Nanobody mutations at the MbtH interface

The target is the bacterial MbtH protein: MAEQEYLVVRNDEEQFSIWAQDAPVPAGWQATGFAGSRDRCLAHIDEVWTDMRPRSLRVAMGEA

The starting nanobody, numbered sequentially along its chain, is: EVQLVESGGGLVQPGGSLTLSCAASGFTGEFMLMAWYRQAPGKKRELVAGILLAGGTNYMDSVKGRFTISRDNAKNSVYLQMNSLRAEDTAVYYCAALPVYPGSKLYWGQGTLVTVSS

This is the structural model for those sequences.
């Protein structure tokens, strides 16, 4: 069976998502450099996304 | 149109318990993040707890050991079990959700009031 590869991507709000490796990353999102199976990408996001407030909210609150 | 609807708020005495529920409608995909925030009058909105699609959780320090976040992905629902409630937990509690794929921003519910008082 063919394995589907994904990229972990991040936006300017420091929010995380996944995207298919074989498609251009949508505007407003950037590859983080982590790639793998869907499950590995989700596990990676579990490890790295620890402040779940959008960056714009944190900045408005003076906590950049 | 995605709608998040909170329920379960109310008045409770110190030491009591409440369960908050939030259900998403108008969305057929998956959420990467589902979370609870709270805001007391005159205070900044703060993250209470978050849960990711693969099950990773995060809690603010003052609620660790007292609150438990969980989700039901089949129902696109998130829950907050609140035990050992204190007066400082009084706030409007907001549900939030972020879809798994790019192109959407964080969705917010309208909030449910939790009051902890004698």
């Amino acid at each position: 069976m063919a394995e589907q590869e994904y990229l972990v991507v991040r936006n300017d709000e420091e929010q995380f998502s996944i995207w298919a490796q074989d498609a251009p990353v949508p505007a407003g999102w950037q590859a983080t450099g982590f790639a793998g199976s869907r499950d590995r990408c989700l596990a990676h996001i579990d490890e790295v996304w620890t402040d779940m407030r959008p960056r714009s909210l944190r900045v408005a609150m003076g906590e950049a | 149109e995605v709608q998040l609807v909170e329920s379960g708020g109310g008045l409770v005495q110190p030491g009591g318990s409440l369960t908050l529920s939030c259900a998403a409608s108008g969305f057929t995909g998956e959420f990467m993040l589902m979370a609870w925030y709270r805001q007391a009058p005159g205070k900044k909105r703060e993250l209470v707890a978050g849960i990711l699609l693969a099950g990773g959780t995060n809690y603010m320090d003052s609620v660790k050991g007292r609150f438990t976040i969980s989700r039901d992905n089949a129902k696109n629902s998130v829950y907050l079990q609140m035990n050992s409630l204190r007066a400082e937990d009084t706030a409007v509690y907001y549900c939030a959700a972020l879809p798994v794929y790019p192109g959407s921003k964080l969705y917010w519910g309208q909030g449910t009031l939790v009051t902890v008082s004698s």

Every structure and binding effect described here is a computed prediction, not a measurement.

What is your verdict on the binder mutation L33D: a help, a hindrance, or neither? A predicted hindrance. In the starting design, our first reference, L33 of CDR1 rests against target W49 and M52. With aspartate there, the candidate cannot be placed reliably on the target, possibly because a charge suits this nonpolar patch poorly. L33 stays.

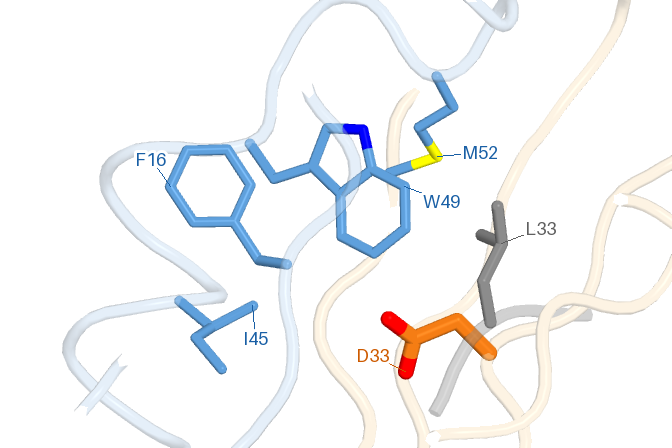
L33D is overlaid on the earlier pose, with the old side chain gray, the new one orange, and target F16, I45, W49 and M52 blue. Here and below, any dashes link polar atoms that lie close in one sampled model; some don't hold up in repeat predictions, and the text doesn't count them.

Consider A54S. Does it raise, lower, or preserve binding? It is predicted to preserve it. This CDR2 residue trades contact with target L42 for a hydrogen bond to target D46, while binder Y37 reaches target L57. The exchange appears roughly even, and the reference keeps alanine.

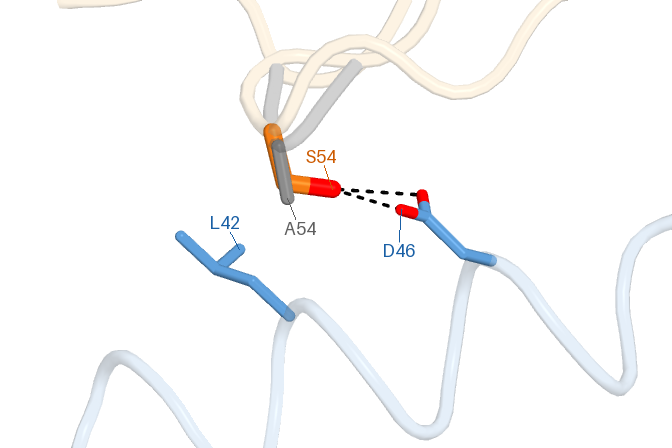
A54S is shown with target L42 and D46.

What does N58D do to binding? It enhances predicted binding. In CDR2, N58 lies against target M52. Aspartate keeps that contact and adds a hydrogen bond to the M52 backbone, which seems to outweigh the nearby like charge of target D51. This candidate becomes the reference.

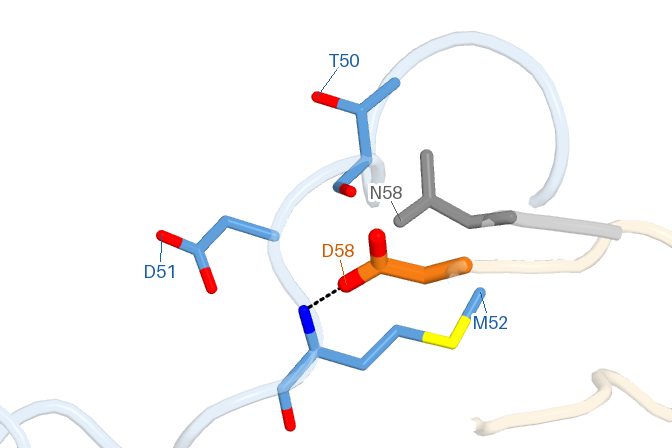
N58D is shown with target T50, D51 and M52.

If S104I went into the binder, would the complex be more or less stable? About equally stable, as modelled. Neither side chain at this CDR3 position makes lasting contact with the target. Binder Y101 gains a backbone hydrogen bond to target S17 without evident benefit, and S104 stays.

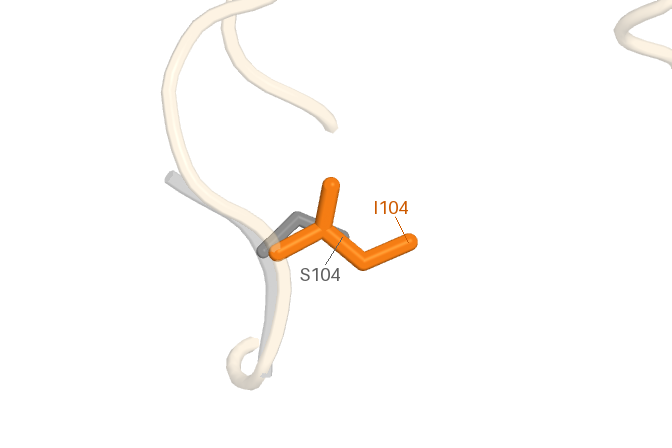
S104I is shown with no target residue near enough to draw.

What does G55D do to the strength of the complex? Nothing notable is predicted. Glycine and aspartate at this CDR2 position both only graze target D46, so the added charge probably sits too far out to matter. The reference is unchanged.

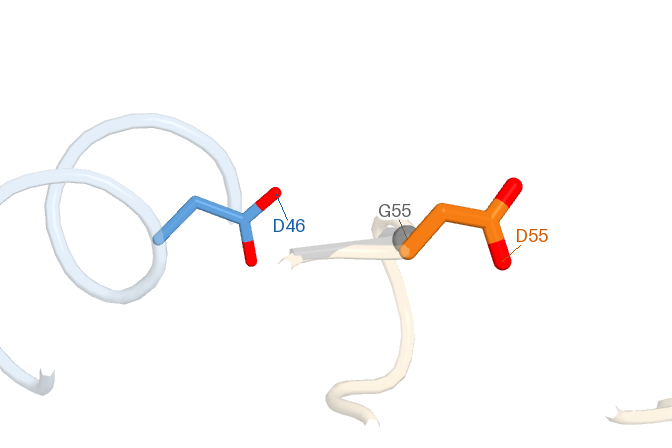
G55D is shown with target D46.

Would G56I count as an affinity-maturing mutation? No, it erodes predicted affinity. The backbone of G56 in CDR2 hydrogen bonds to target D46, whereas isoleucine merely leans on that residue. Binder L52, A54 and P102 also lose contact with target I45, L42 and P26, respectively, although binder Y37, L98 and P99 make new contacts. The branched side chain may shift how the binder sits. Glycine stays.

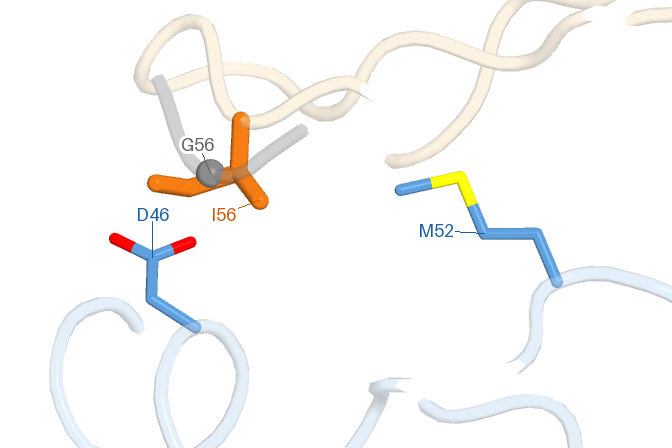
G56I is shown with target D46 and M52.

Is Y101W a help, a hindrance, or neither for binding? Neither, really, in the prediction. Y101 in CDR3 touches target I18, and the larger tryptophan also reaches target Y6 and W19. However, binder V100 loses its backbone-to-backbone hydrogen bond with target I18, which may cancel the gain. The reference keeps tyrosine.

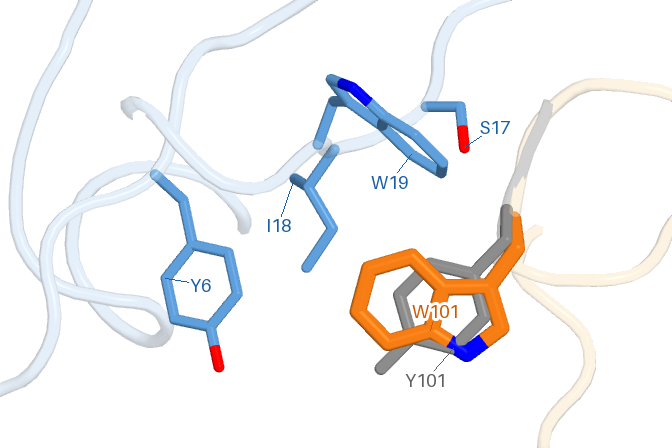
Y101W is shown with target Y6, S17, I18 and W19.

Consider D58V. Does it raise, lower, or preserve binding? It lowers computed binding. Valine still touches target M52 and removes the like charge near target D51, but its side chain cannot hydrogen bond to the M52 backbone. New hydrogen bonds from binder Y37 to that backbone and from binder Y101 to target S17 apparently do not compensate. D58 stays.

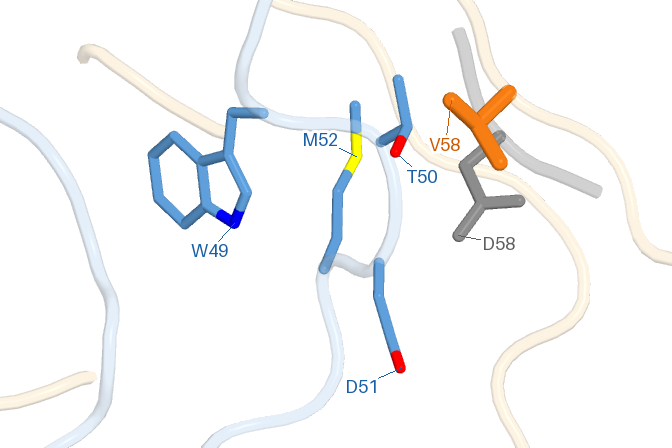
D58V is shown with target W49, T50, D51 and M52.

How does G50Y affect binding? It severely impairs predicted binding. G50 in CDR2 just brushes target M52, and the tyrosine candidate has no dependable bound arrangement. A likely reading is that glycine leaves room for the target to approach, and an aromatic ring fills that room. The mutation is dropped.

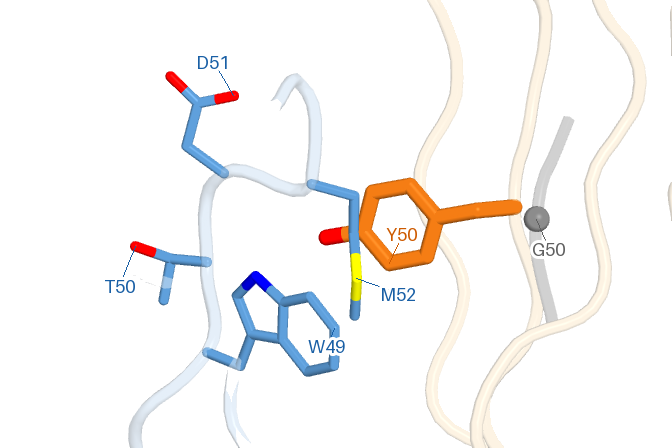
G50Y is shown with target W49, T50, D51 and M52.

With L33F in the binder, would the complex be more or less stable? Less stable, by prediction. Phenylalanine meets target W49 and M52 just as leucine does, so the contacts do not explain the loss. Since aspartate also fares worse, this site may need leucine's shape as well as its nonpolar character. L33 is kept.

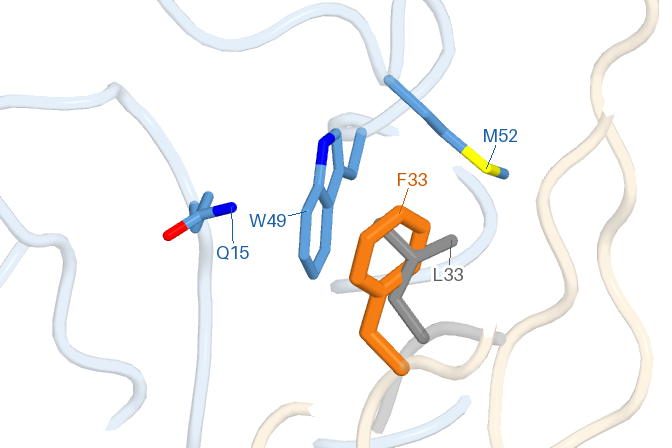
L33F is shown with target Q15, W49 and M52.

What does G56S do to the strength of the complex? Nothing notable, as computed. Serine keeps the backbone hydrogen bond to target D46 and also nestles against that residue. Binder A54 now touches D46 too, and the backbone of binder Y101 bonds to target S17. Set beside G56I, this suggests that a small side chain is tolerated while the D46 bond survives. The reference keeps glycine.

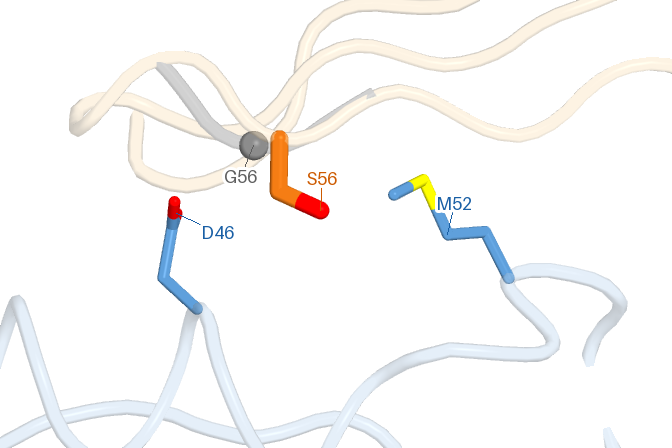
G56S is shown with target D46 and M52.

Would M32F mature affinity? No, predicted affinity falls sharply. M32 in CDR1 fits among target S17 and I18 on a strand and L42 and I45 on a helix. The phenylalanine candidate yields no trustworthy placement, perhaps because a rigid ring cannot follow a space that flexible methionine can. M32 stays.

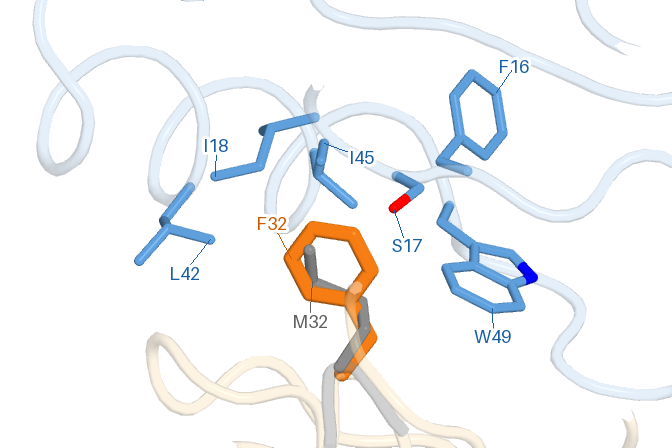
M32F is shown with target F16, S17, I18, L42, I45 and W49.

What is your verdict on S104E: a help, a hindrance, or neither? Neither, for predicted binding. Like serine and isoleucine, glutamate finds no consistent partner on the target, which suggests that this CDR3 position lies outside the working interface. The mutation is not carried forward.

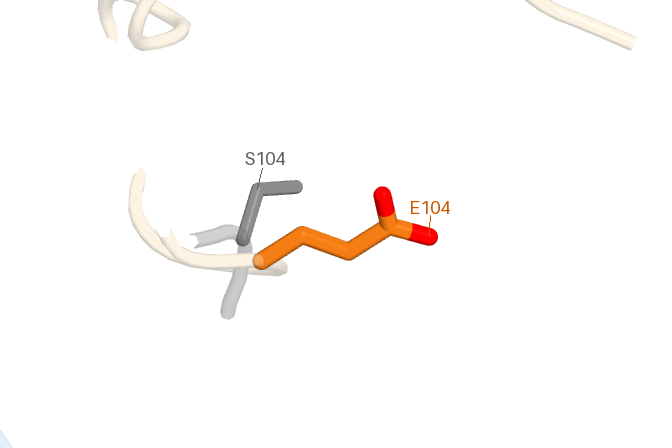
S104E is shown with no target residue near enough to draw.

Consider V100L. Does it raise, lower, or preserve binding? It is predicted to raise it. Both CDR3 residues contact target I18 and make a backbone hydrogen bond to target S17, and leucine actually loses valine's backbone pairing with I18. The contacts therefore do not explain the gain, though the longer side chain may fit more snugly. This candidate, carrying N58D and V100L, becomes the reference.

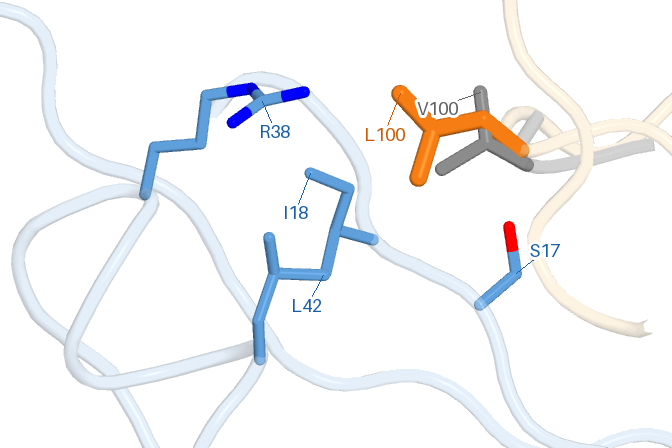
V100L is shown with target S17, I18, R38 and L42.

What does D58N do to binding? It greatly impairs modelled binding. Asparagine remains against target M52 but gives up the hydrogen bond to its backbone. Asparagine and valine both lack this bond and both trail aspartate, supporting the inference that it matters more than repulsion from target D51. D58 is retained.

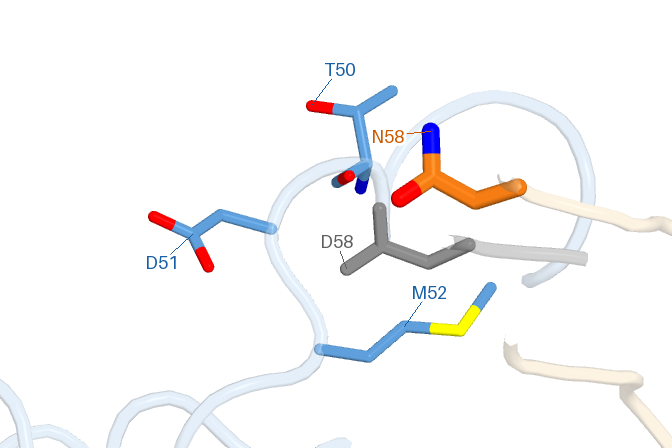
D58N is shown with target T50, D51 and M52.

If P102A went into the binder, would the complex be more or less stable? More stable, as predicted. P102 in CDR3 sits against target S17, W19, P26 and W29. Alanine keeps the P26 and W29 contacts and forms a backbone-to-backbone hydrogen bond with target I18, plausibly through the amide hydrogen that proline lacks.

Other contacts shift and may contribute. The backbone bond to target S17 passes from binder L100 to P99, and binder L98 trades target Q15 for W29. Binder Y37 gains target P54, while binder L33 loses target M52. P102A joins the reference.

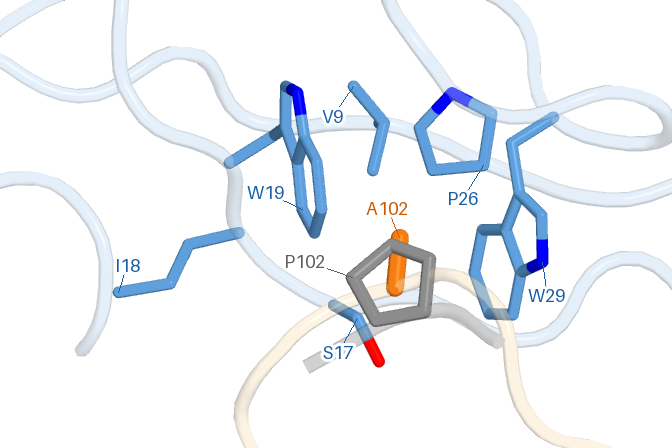
P102A is shown with target V9, S17, I18, W19, P26 and W29.

What does Y101M do to the strength of the complex? Nothing notable is expected. In the current reference, binder Y101 covers target Y6, I18 and W19, and methionine reaches the same residues. With tryptophan also tolerated, nonpolar bulk seems to suffice without a particular ring. Y101 stays.

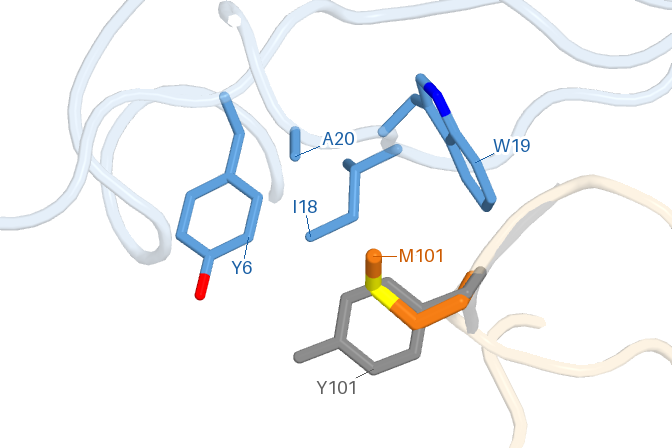
Y101M is shown with target Y6, I18, W19 and A20.

Would L100W be an affinity-maturing mutation? No, it strongly erodes predicted affinity. Tryptophan still touches target I18, but its backbone bonds to target S17 instead of I18. Binder L98, P99 and Y101 lose their links to target W29, S17 and Y6, respectively, while binder M32 and A102 gain contacts. The large ring probably pushes CDR3 out of its favored position. L100 stays.

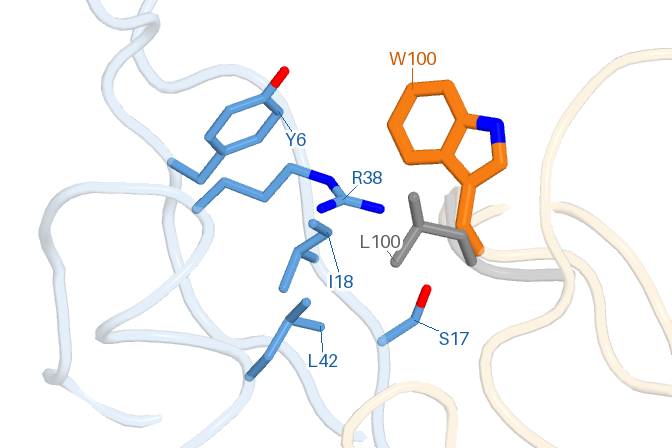
L100W is shown with target Y6, S17, I18, R38 and L42.

The best design of the series carries N58D, V100L and P102A. Its interface is confidently modelled, and it is predicted to bind far better than the start. Its sequence is: EVQLVESGGGLVQPGGSLTLSCAASGFTGEFMLMAWYRQAPGKKRELVAGILLAGGTDYMDSVKGRFTISRDNAKNSVYLQMNSLRAEDTAVYYCAALPLYAGSKLYWGQGTLVTVSS

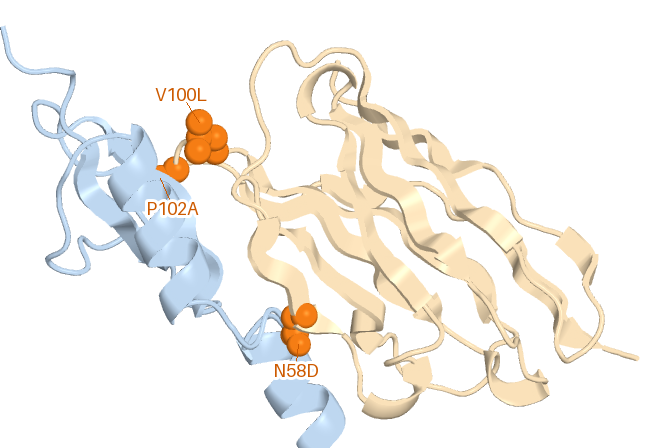
The whole final complex shows the target in pale blue and the binder in pale orange, with side chains that differ from the start as orange spheres.

Against MbtH, the predictions favor nonpolar side chains of moderate size over target L42, I45, W49 and M52, supplied by binder M32, L33 and L52. They favor aspartate at binder position 58, bonded to the target M52 backbone, and glycine or serine at 56, keeping the backbone bond to target D46. In CDR3 they favor leucine at 100 and alanine at 102, both pairing with the backbone of target I18, while 101 accepts tyrosine, tryptophan or methionine. Binder E30 forms a salt bridge with target R38 and binder L47 lies against target M52 and R53, though these positions, like L52, are untested.

Binder positions 54, 55 and 104 tolerate the mutations tried but gain nothing from them. The predictions argue most strongly against large rings at binder positions 32, 50 and 100 and against asparagine at 58. They also disfavor valine at 58, isoleucine at 56, and aspartate or phenylalanine at 33.